# Designing a minibinder for ATP synthase subunit delta

A phenylalanine, set just after two glycines where a loop runs into a strand, is the landmark of this site on ATP synthase subunit delta from Flavobacteriia. Around it lie strand edges and a helix bearing hydrophobic side chains.

Target sequence: MSNARAAHRYAKALLDLAVERNELDRVQQDLNDVKASIRESREFRNLLASPVIKPHQKVQVLKAIFESSLSNTTNMFLALLVDHGREGITAEVIDSFHTGYLKVKGITHATVTSSTPLSAELRNKFTLLVKEMTGNEVELEEKVNAEIIGGFVLRVGDKQIDTSVAGQLHELKQQYKDNLYVADY

Starting minibinder, 68 residues: MSKIERLADLLLDISKEAYLKNGKPSVSIEIYDPDGKLIMDLEASSGNKNIKDPDEFFEKIKELFKKQ

Predicted starting complex, target first:
């Protein structure tokens, strides 16, 4: 079984359990904390990846780290992954769970990529407008990256304005007003 | 004002703020429904041009979008 298929099966099982127990938001929060530990701790990544540390030892370490901070459901699930030899795909399981979480909660995901973080005012305006448009709660992800080629282009869905071409054509139209050549941009 | 026009105005406000802070007005936005389907894709992008009157420029783009 591929890692992606295994991760989906474990995530689905946990999602169904969390829904049944009314713990969906808590389990999602717990998994965010586990993913943060994976991202921030090389020692933790090494523990999850080790072929030589025994399963019961891995479970004891997980318990020492997380028992007081995570729900019993999440702690039991991490132990289950270790017992099944699947602790190496924990990050993939978490990502697959998040996808199911958004679907069950009816959450719209929006990504904004810009050269700068949004001001609080613009973030709030954007979030409220998307909520109004979709009827859904909104999860906003901000990415910082901007690559630009050419003039200025505005595109929203099917509508587009390319001012570099429009400006050049406008100038030509002004020069030859009575001998119209009309191009659709 | 339609919801699409409000989105365009907001995208242009975000683009103007990015330009004023960093000289880089490019912004892209993707909106997904809960099933993960892309339902809206927005972009404002520009080359490395010097925008002489940003307030006037961005307001003109807002007006052009509404007239289309």
């Amino acid at each position: 079984m591929s890692n992606a298929r295994a991760a989906h099966r474990y995530a689905k099982a946990l999602l169904d359990l969390a829904v049944e127990r009314n713990e969906l938001d808590r389990v999602q929060q717990d998994l965010n904390d586990v993913k943060a530990s994976i991202r921030e701790s090389r020692e933790f990544r090494n523990l999850l990846a080790s072929p030589v540390i025994k399963p019961h030892q891995k479970v004891q370490v997980l318990k020492a780290i997380f028992e007081s901070s995570l729900s019993n459901t999440t702690n039991m699930f991490l132990a289950l992954l270790v017992d099944h030899g699947r602790e190496g795909i924990t990050a993939e399981v978490i990502d697959s769970f998040h996808t199911g979480y958004l679907k069950v909660k009816g959450i719209t995901h929006a990504t904004v990529t810009s050269s700068t973080p949004l001001s609080a005012e613009l973030r709030n305006k954007f979030t409220l407008l998307v909520k109004e448009m979709t009827g859904n709660e909104v999860e906003l992800e901000e990415k910082v990256n901007a690559e630009i080629i050419g003039g200025f282009v505005l595109r929203v869905g099917d509508k587009q304005i390319d001012t570099s071409v429009a400006g050049q054509l406008h100038e030509l139209k002004q020069q030859y007003k009575d001998n119209l050549y009309v191009a659709d941009y | 004002m339609s919801k699409i026009e409000r989105l365009a105005d907001l995208l242009l406000d975000i683009s103007k703020e990015a330009y004023l802070k960093n000289g880089k007005p490019s912004v892209s936005i993707e909106i997904y429904d809960p099933d993960g389907k892309l339902i809206m894709d927005l972009e404002a992008s520009s080359g490395n041009k010097n925008i002489k009157d940003p307030d006037e420029f961005f307001e003109k783009i807002k007006e052009l979008f509404k007239k289309q």

All structures and effects described here come from computation, and none from experiment. The binder's two strands pair with target H109–T113 and V153–G157. Its helix 1 lies along target L122–M133, and its helix 2 meets the landmark, target F152. Each variant is built on the best design so far, called the reference, and compared with it. Edits always refer to the binder.

## Helix 1 and the paired strands

The first variant is L10V/I14M. In helix 1, L10 rests against target K125 and F126, and I14 against target L118 and L122. The pair is predicted to strengthen binding and becomes the reference. V10 keeps its partners, while M14 also reaches target F126. Flexible methionine may fill this hydrophobic patch better, though its contribution cannot be separated from the valine's.

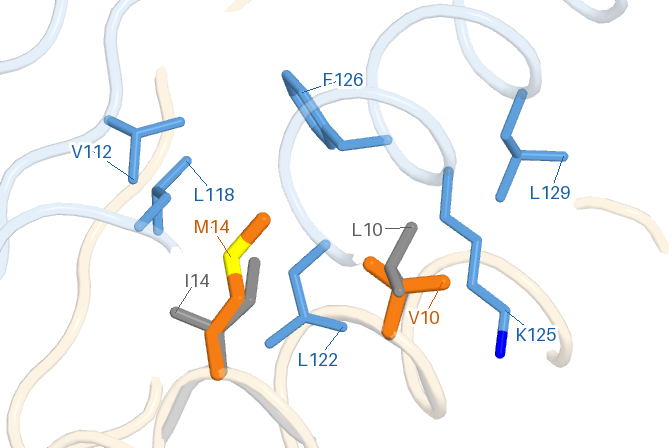
L10V/I14M near target L118, L122, K125 and F126, with old side chains gray, new ones orange and target residues blue. Only one of the repeated predictions is pictured each time, with dashes for its possible hydrogen bonds; only those that persist from model to model count as bonds in the text.

S28N/E30I alters strand 1, where S28 and E30 form backbone hydrogen bonds with target T113 and T111. This variant is expected to be a weaker binder and is dropped. Both bonds survive, but binder Y32 no longer leans on target H109. Asparagine's modest preference for strands could matter, although the contacts offer little explanation.

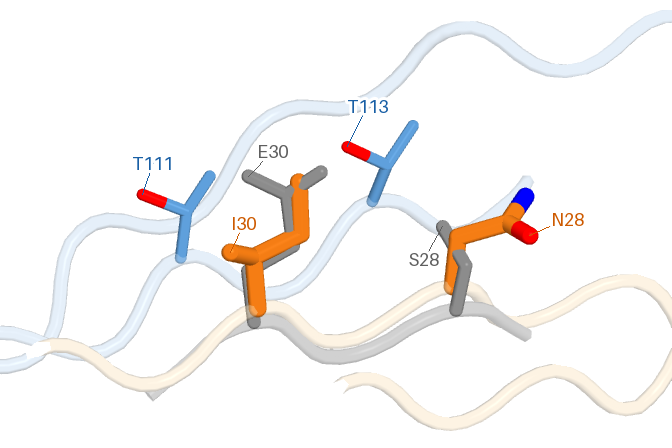
S28N/E30I opposite target T111 and T113.

M14Y/M40L replaces two methionines: M14, against target L118, L122 and F126, and M40 in strand 2, against target M133. The edits are predicted to diminish binding greatly, and the reference stands. The binder cannot be placed reliably, so its new contacts are unknown. A rigid tyrosine ring may be hard to accommodate where methionine can bend.

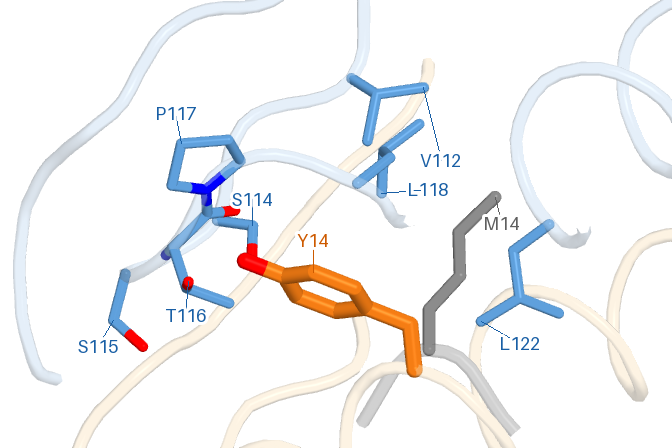
M14Y, overlaid on the earlier pose, near target V112, L118 and L122.

In K24I/L42I, the loop residue K24 touches target S115 and E147 and bonds to S115 through its backbone, while L42 in strand 2 contacts target V156. The pair is predicted to be harmless but no improvement, and is not kept. I24 preserves the bond and trades target E147 for A146, and I42 still meets V156. Similar contacts plausibly give a similar result.

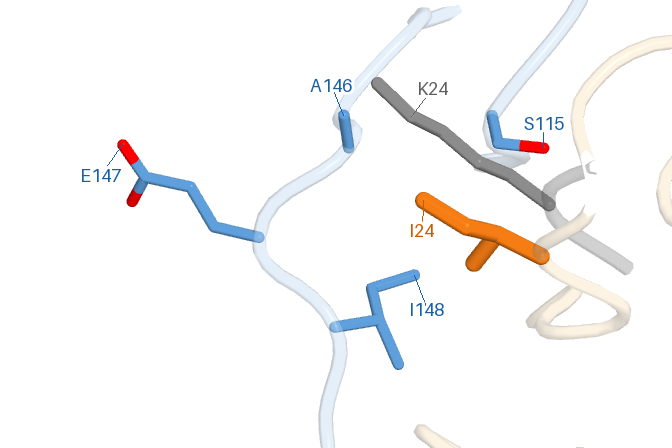
K24I beside target S115, A146 and E147.

S45M/G47M acts at the end of strand 2. S45 touches target I148 and pairs with the V153 backbone, and G47 bonds to the backbones of target I148 and G150. A much weaker binder is expected, so the variant is discarded. M45 contacts target I149 and V153, while M47 lies against I149–G151 and S164, its backbone bonds shifted to I149 and G151. The added bulk may distort a close fit between backbones.

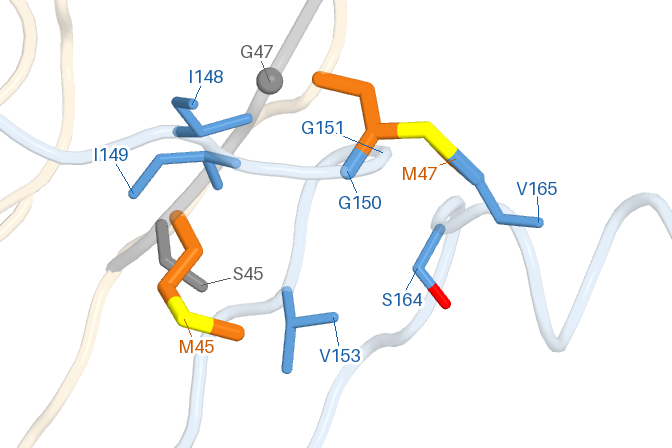
S45M/G47M against target I148–G151, V153 and S164.

L7Q/N22S/G47Y changes L7, which sits on target F126, L129 and M133; N22, which hydrogen-bonds to target S115; and G47, bonded to the target's glycine-rich loop. Together they are predicted to weaken binding severely and are rejected. No dependable bound arrangement emerges. A polar amide on the hydrophobic patch and a ring in place of glycine are both plausible causes.

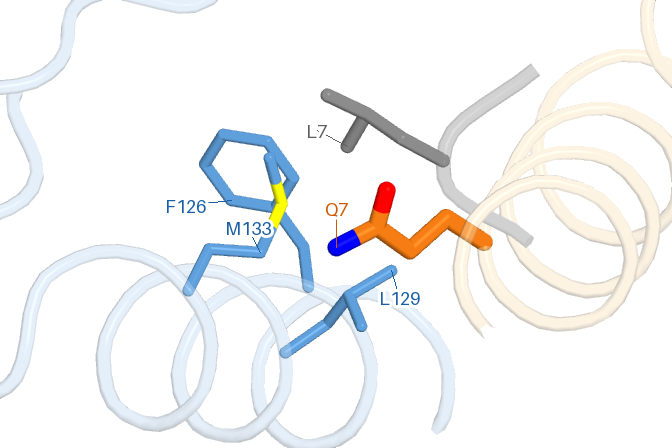
L7Q, overlaid on the earlier pose, facing target F126, L129 and M133.

## Helix 2, strand 2 and the rim

K24I/I61Q edits K24, beside target S115 and E147, and I61 in helix 2, which contacts target F152, L154 and T163. The combination is predicted to boost binding and is carried forward. I24 keeps its bond to S115 and now reaches target I148, whereas Q61 only grazes F152 and T163. Since K24I brought no gain alongside L42I, the glutamine may be responsible, but it is not tested alone and its sparse contacts do not explain the gain.

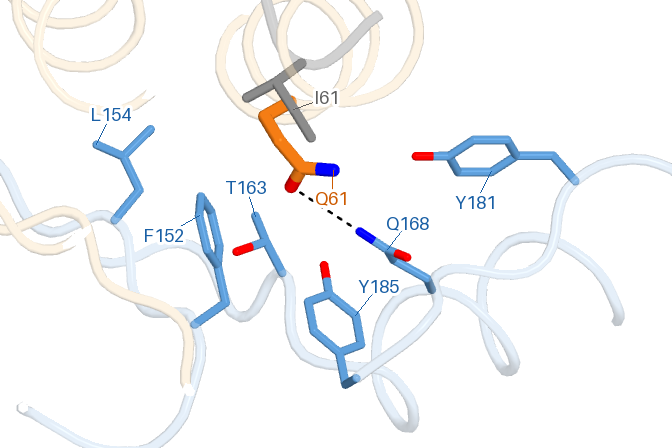
I61Q near target F152, L154, T163 and Q168.

L42A/K60R concerns L42, now only brushing target R155 and V156, and K60 in helix 2, which has no stable partner. The prediction is that this is helpful, and the variant becomes the reference. A42 sits against target V156, which binder L7 also reaches, and R60 forms a salt bridge with target E171. The smaller residue may let the surfaces settle closer, while arginine adds a favorable charge pair.

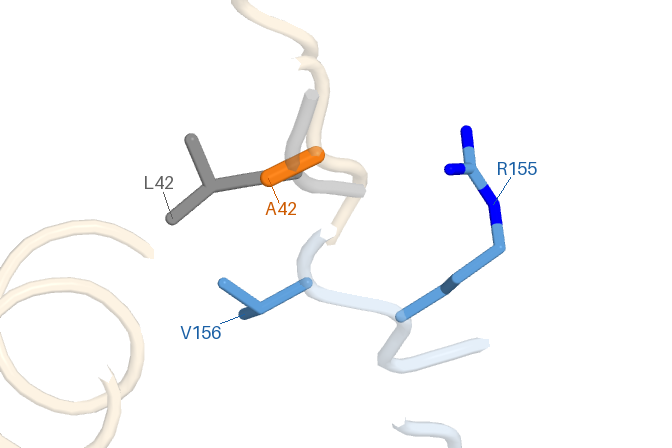
L42A beside target R155 and V156.

E17Q/A42L/L64V involves E17, which hydrogen-bonds to target S119 and touches L122; A42, on target V156; and L64, in faint contact with target I161. Binding is predicted to weaken, and the edits are set aside. Q17 retains the hydrogen bonds and L42 still meets V156, but V64 has no lasting contact. Binder L7 loses V156, and M14 loses target L122, suggesting that the restored leucine may crowd helix 1.

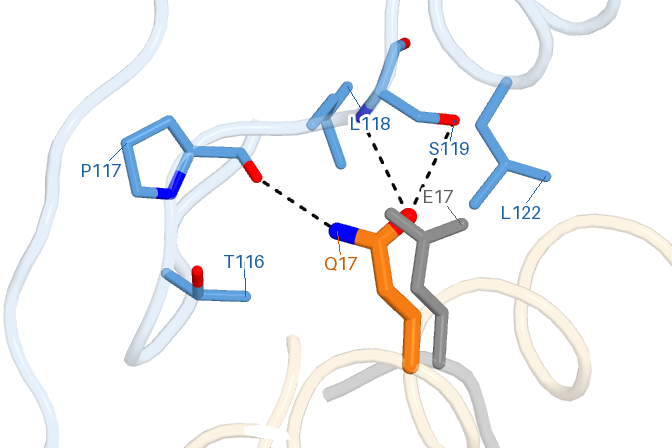
E17Q near target S119 and L122.

## The loops and the hydrophobic face

L12K/G47M replaces L12 of helix 1, which lies on target F152 and L154, and G47, now bonded to the backbone of target I149. The pair is predicted to be harmful and is not retained. The binder shifts, neither new residue holds a contact, and binder L7 and A42 both leave target V156. Lysine probably suits the hydrophobic surface poorly, and methionine may again disturb the loop.

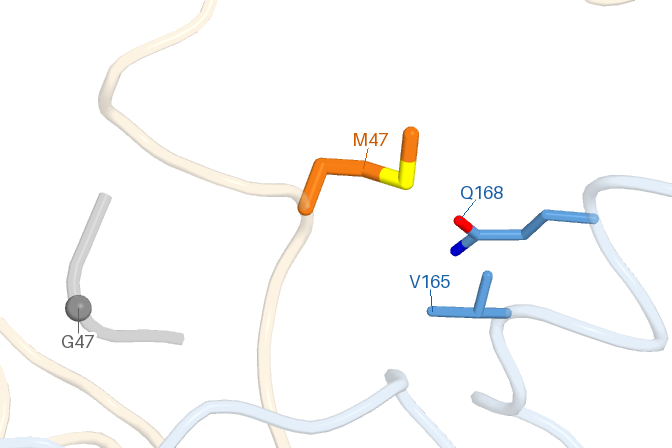
G47M near target V165 and Q168, with the old binder overlaid on the new pose.

I4E/S26T/S46V alters I4 in helix 1, against target V156, and two loop serines. S26 pairs with the backbone of target S115, while S46 bonds to the backbone of target G151 and touches F152. The result is expected to be a stronger binder and takes over as the reference. E4 still contacts V156, T26 lies against target I148 and G150, and V46 makes only glancing contacts. Binder E5 gains a salt bridge with target K159, and S45 settles against target G150 and G151. These gains may outweigh the lost backbone bonds and reduced contact with F152.

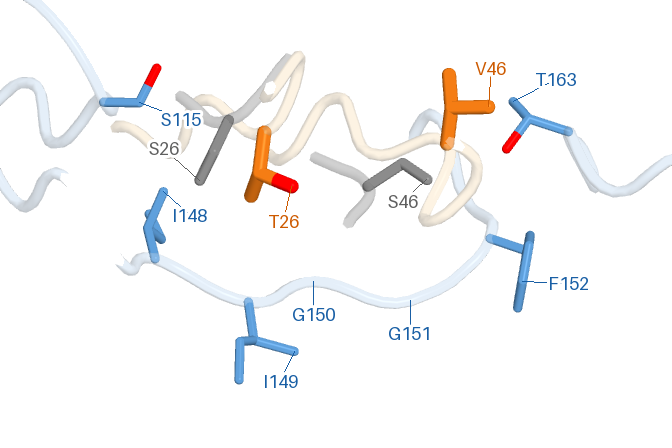
S26T/S46V around target S115, I148, G150, G151 and F152.

L11F/A42I/V46T edits L11, which skims target L154 and R155; A42, on target V156; and V46, lightly touching target G151, F152 and T163. These edits are predicted to diminish binding, leaving the reference unchanged. F11 engages L154, I42 keeps V156, and T46 only grazes F152. However, binder E43 loses its backbone bond to R155, and D13 its salt bridge with target K125. Extra bulk may be prying the paired strands apart.

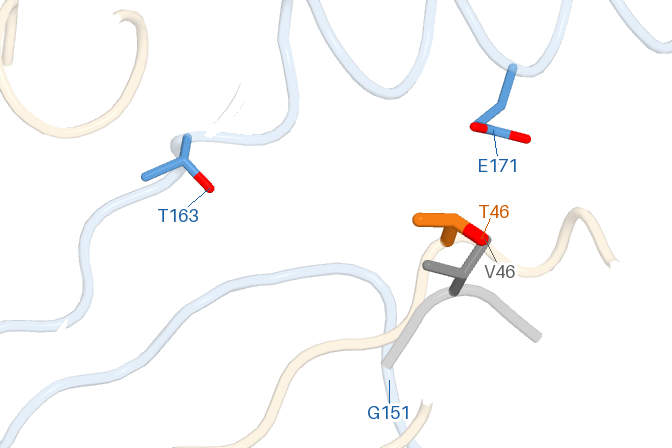
V46T near target G151 and T163.

R6G/L12V shortens two residues of helix 1. R6 covers target L129 and forms a salt bridge with E132, while L12 contacts target L154. A large loss of binding is predicted, and the variant is abandoned. G6 scarcely reaches L129, V12 is marginal against target F152 and L154, and the salt bridges from binder positions 5 and 6 vanish. Glycine may also destabilize the helix.

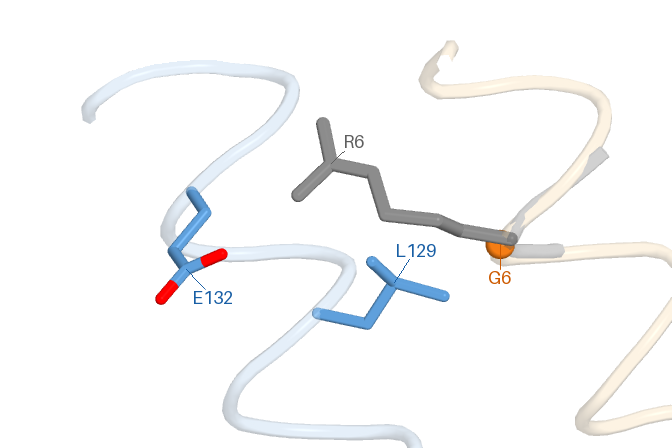
R6G facing target L129 and E132.

E4V/A18I/P34K changes E4, on target V156; A18, just within reach of target S115 and T116; and the loop residue P34, nestled against target G106, I107 and N136. The set is predicted to be very harmful and goes no further. V4 keeps V156 and I18 gains target L118, but K34 makes only weak contacts, and binder K21, N22 and I24 lose packing around target S115 and T116. Isoleucine may push that end away, while lysine sacrifices proline's rigidity and brings positive charge near target K103.

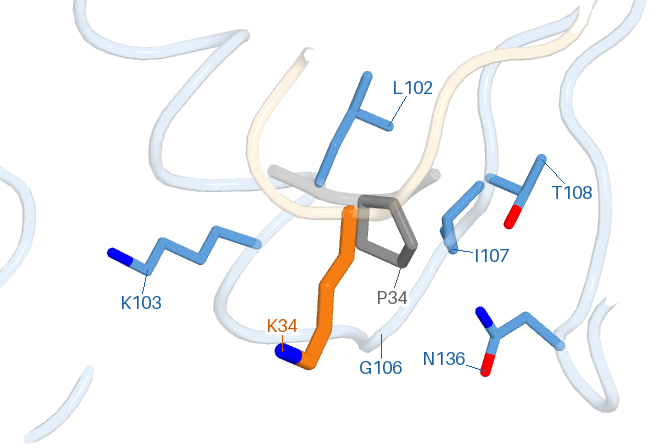
P34K near target K103, G106, I107 and N136.

## Helix 1 and the strand edges

M14Y/K21R/K67R edits M14, on target L118, L122 and F126; K21, on target T116; and K67, faintly touching target Q175. The variant is expected to be a weaker binder, so the reference holds. Y14 leaves F126, spreads toward target V112 and P117, and hydrogen-bonds to S114 and T116. R21 also bonds to T116, and R67 grazes target E171. The new bonds may not repay the loss of F126 and of binder E17's backbone contact with target S119.

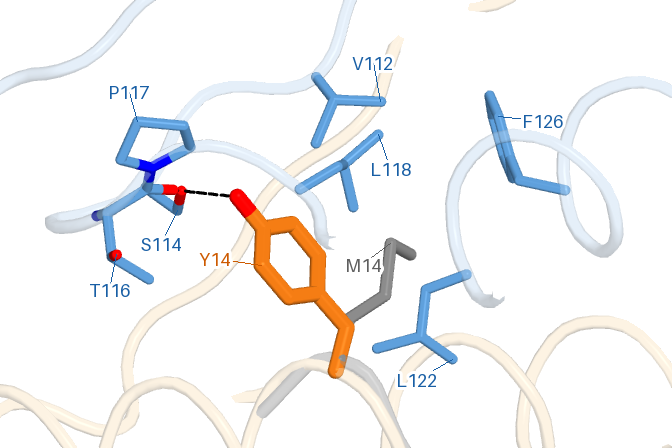
M14Y among target V112, S114, T116, L118, L122 and F126.

R6M/L7S/M14E replaces R6, against target L129 and E132; L7, against target F126, L129 and V156; and M14, against target L118, L122 and F126. It is predicted to weaken binding drastically and is rejected. The modelled complex is too uncertain to reveal contacts. Losing a salt bridge while placing polar groups on the hydrophobic patch probably undermines helix 1.

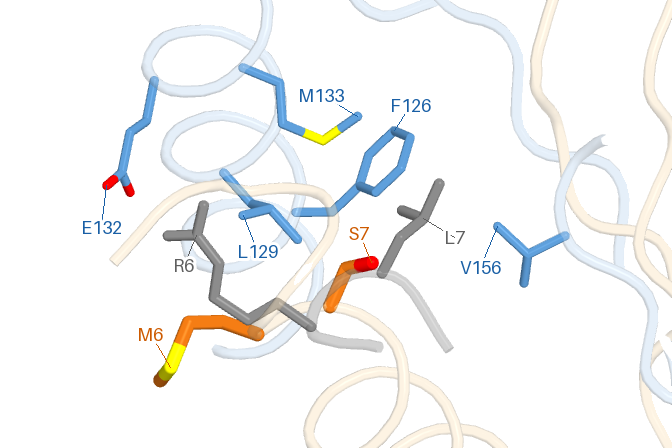
R6M/L7S, overlaid on the earlier pose, near target F126, L129, E132 and V156.

S28T/E43R alters S28, paired with target T113, and E43, which touches target V153 and pairs with the R155 backbone. Predicted binding is essentially unchanged, and the reference stays. Both backbone bonds persist, although R43 no longer contacts V153. Tolerance of a charge reversal suggests that the backbone matters most here.

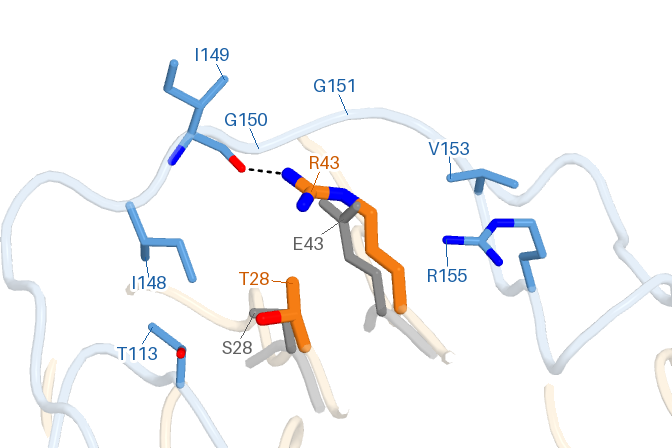
S28T/E43R opposite target T113, V153 and R155.

## The interface as a whole

The best design carries I4E/L10V/I14M/K24I/S26T/L42A/S46V/K60R/I61Q. It is expected to be a much stronger binder than the starting design, and its interface is modelled with confidence.

Final sequence: MSKEERLADVLLDMSKEAYLKNGIPTVSIEIYDPDGKLIMDAEASVGNKNIKDPDEFFERQKELFKKQ

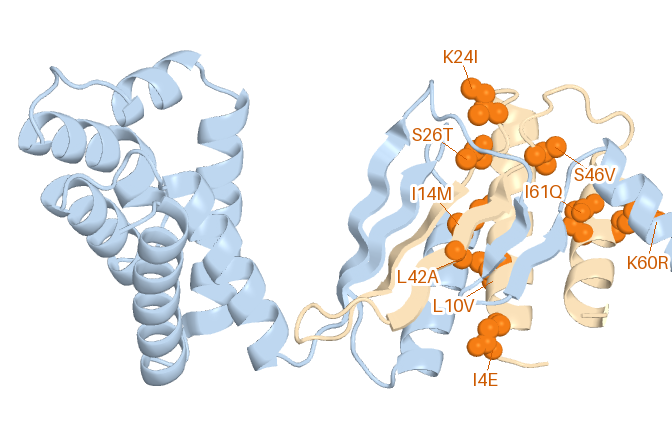
The final complex, with the target pale blue, the binder pale orange and side chains that differ from the start as orange spheres.

Because edits came in groups, single-position preferences are inferences. The predictions favor aliphatic side chains on helix 1: L7, V10 and flexible M14 around target F126, and L12 on target L154. Polar residues border this core, with R6, D13 and E5 pairing with target E132, K125 and K159. On helix 2 of the final model, F65 covers target L154, V156 and I161, Q61 bonds to target Q168, and R60 rests on target L172.

The predictions also favor intact backbone pairing through binder positions 28, 30, 32, 41, 43 and 45, with small residues at 42, 45 and 47 and proline at 34. They disfavor polar replacements at 7, 12 and 14, tyrosine at 14, loss of R6, and bulky side chains against the target's glycine-rich loop.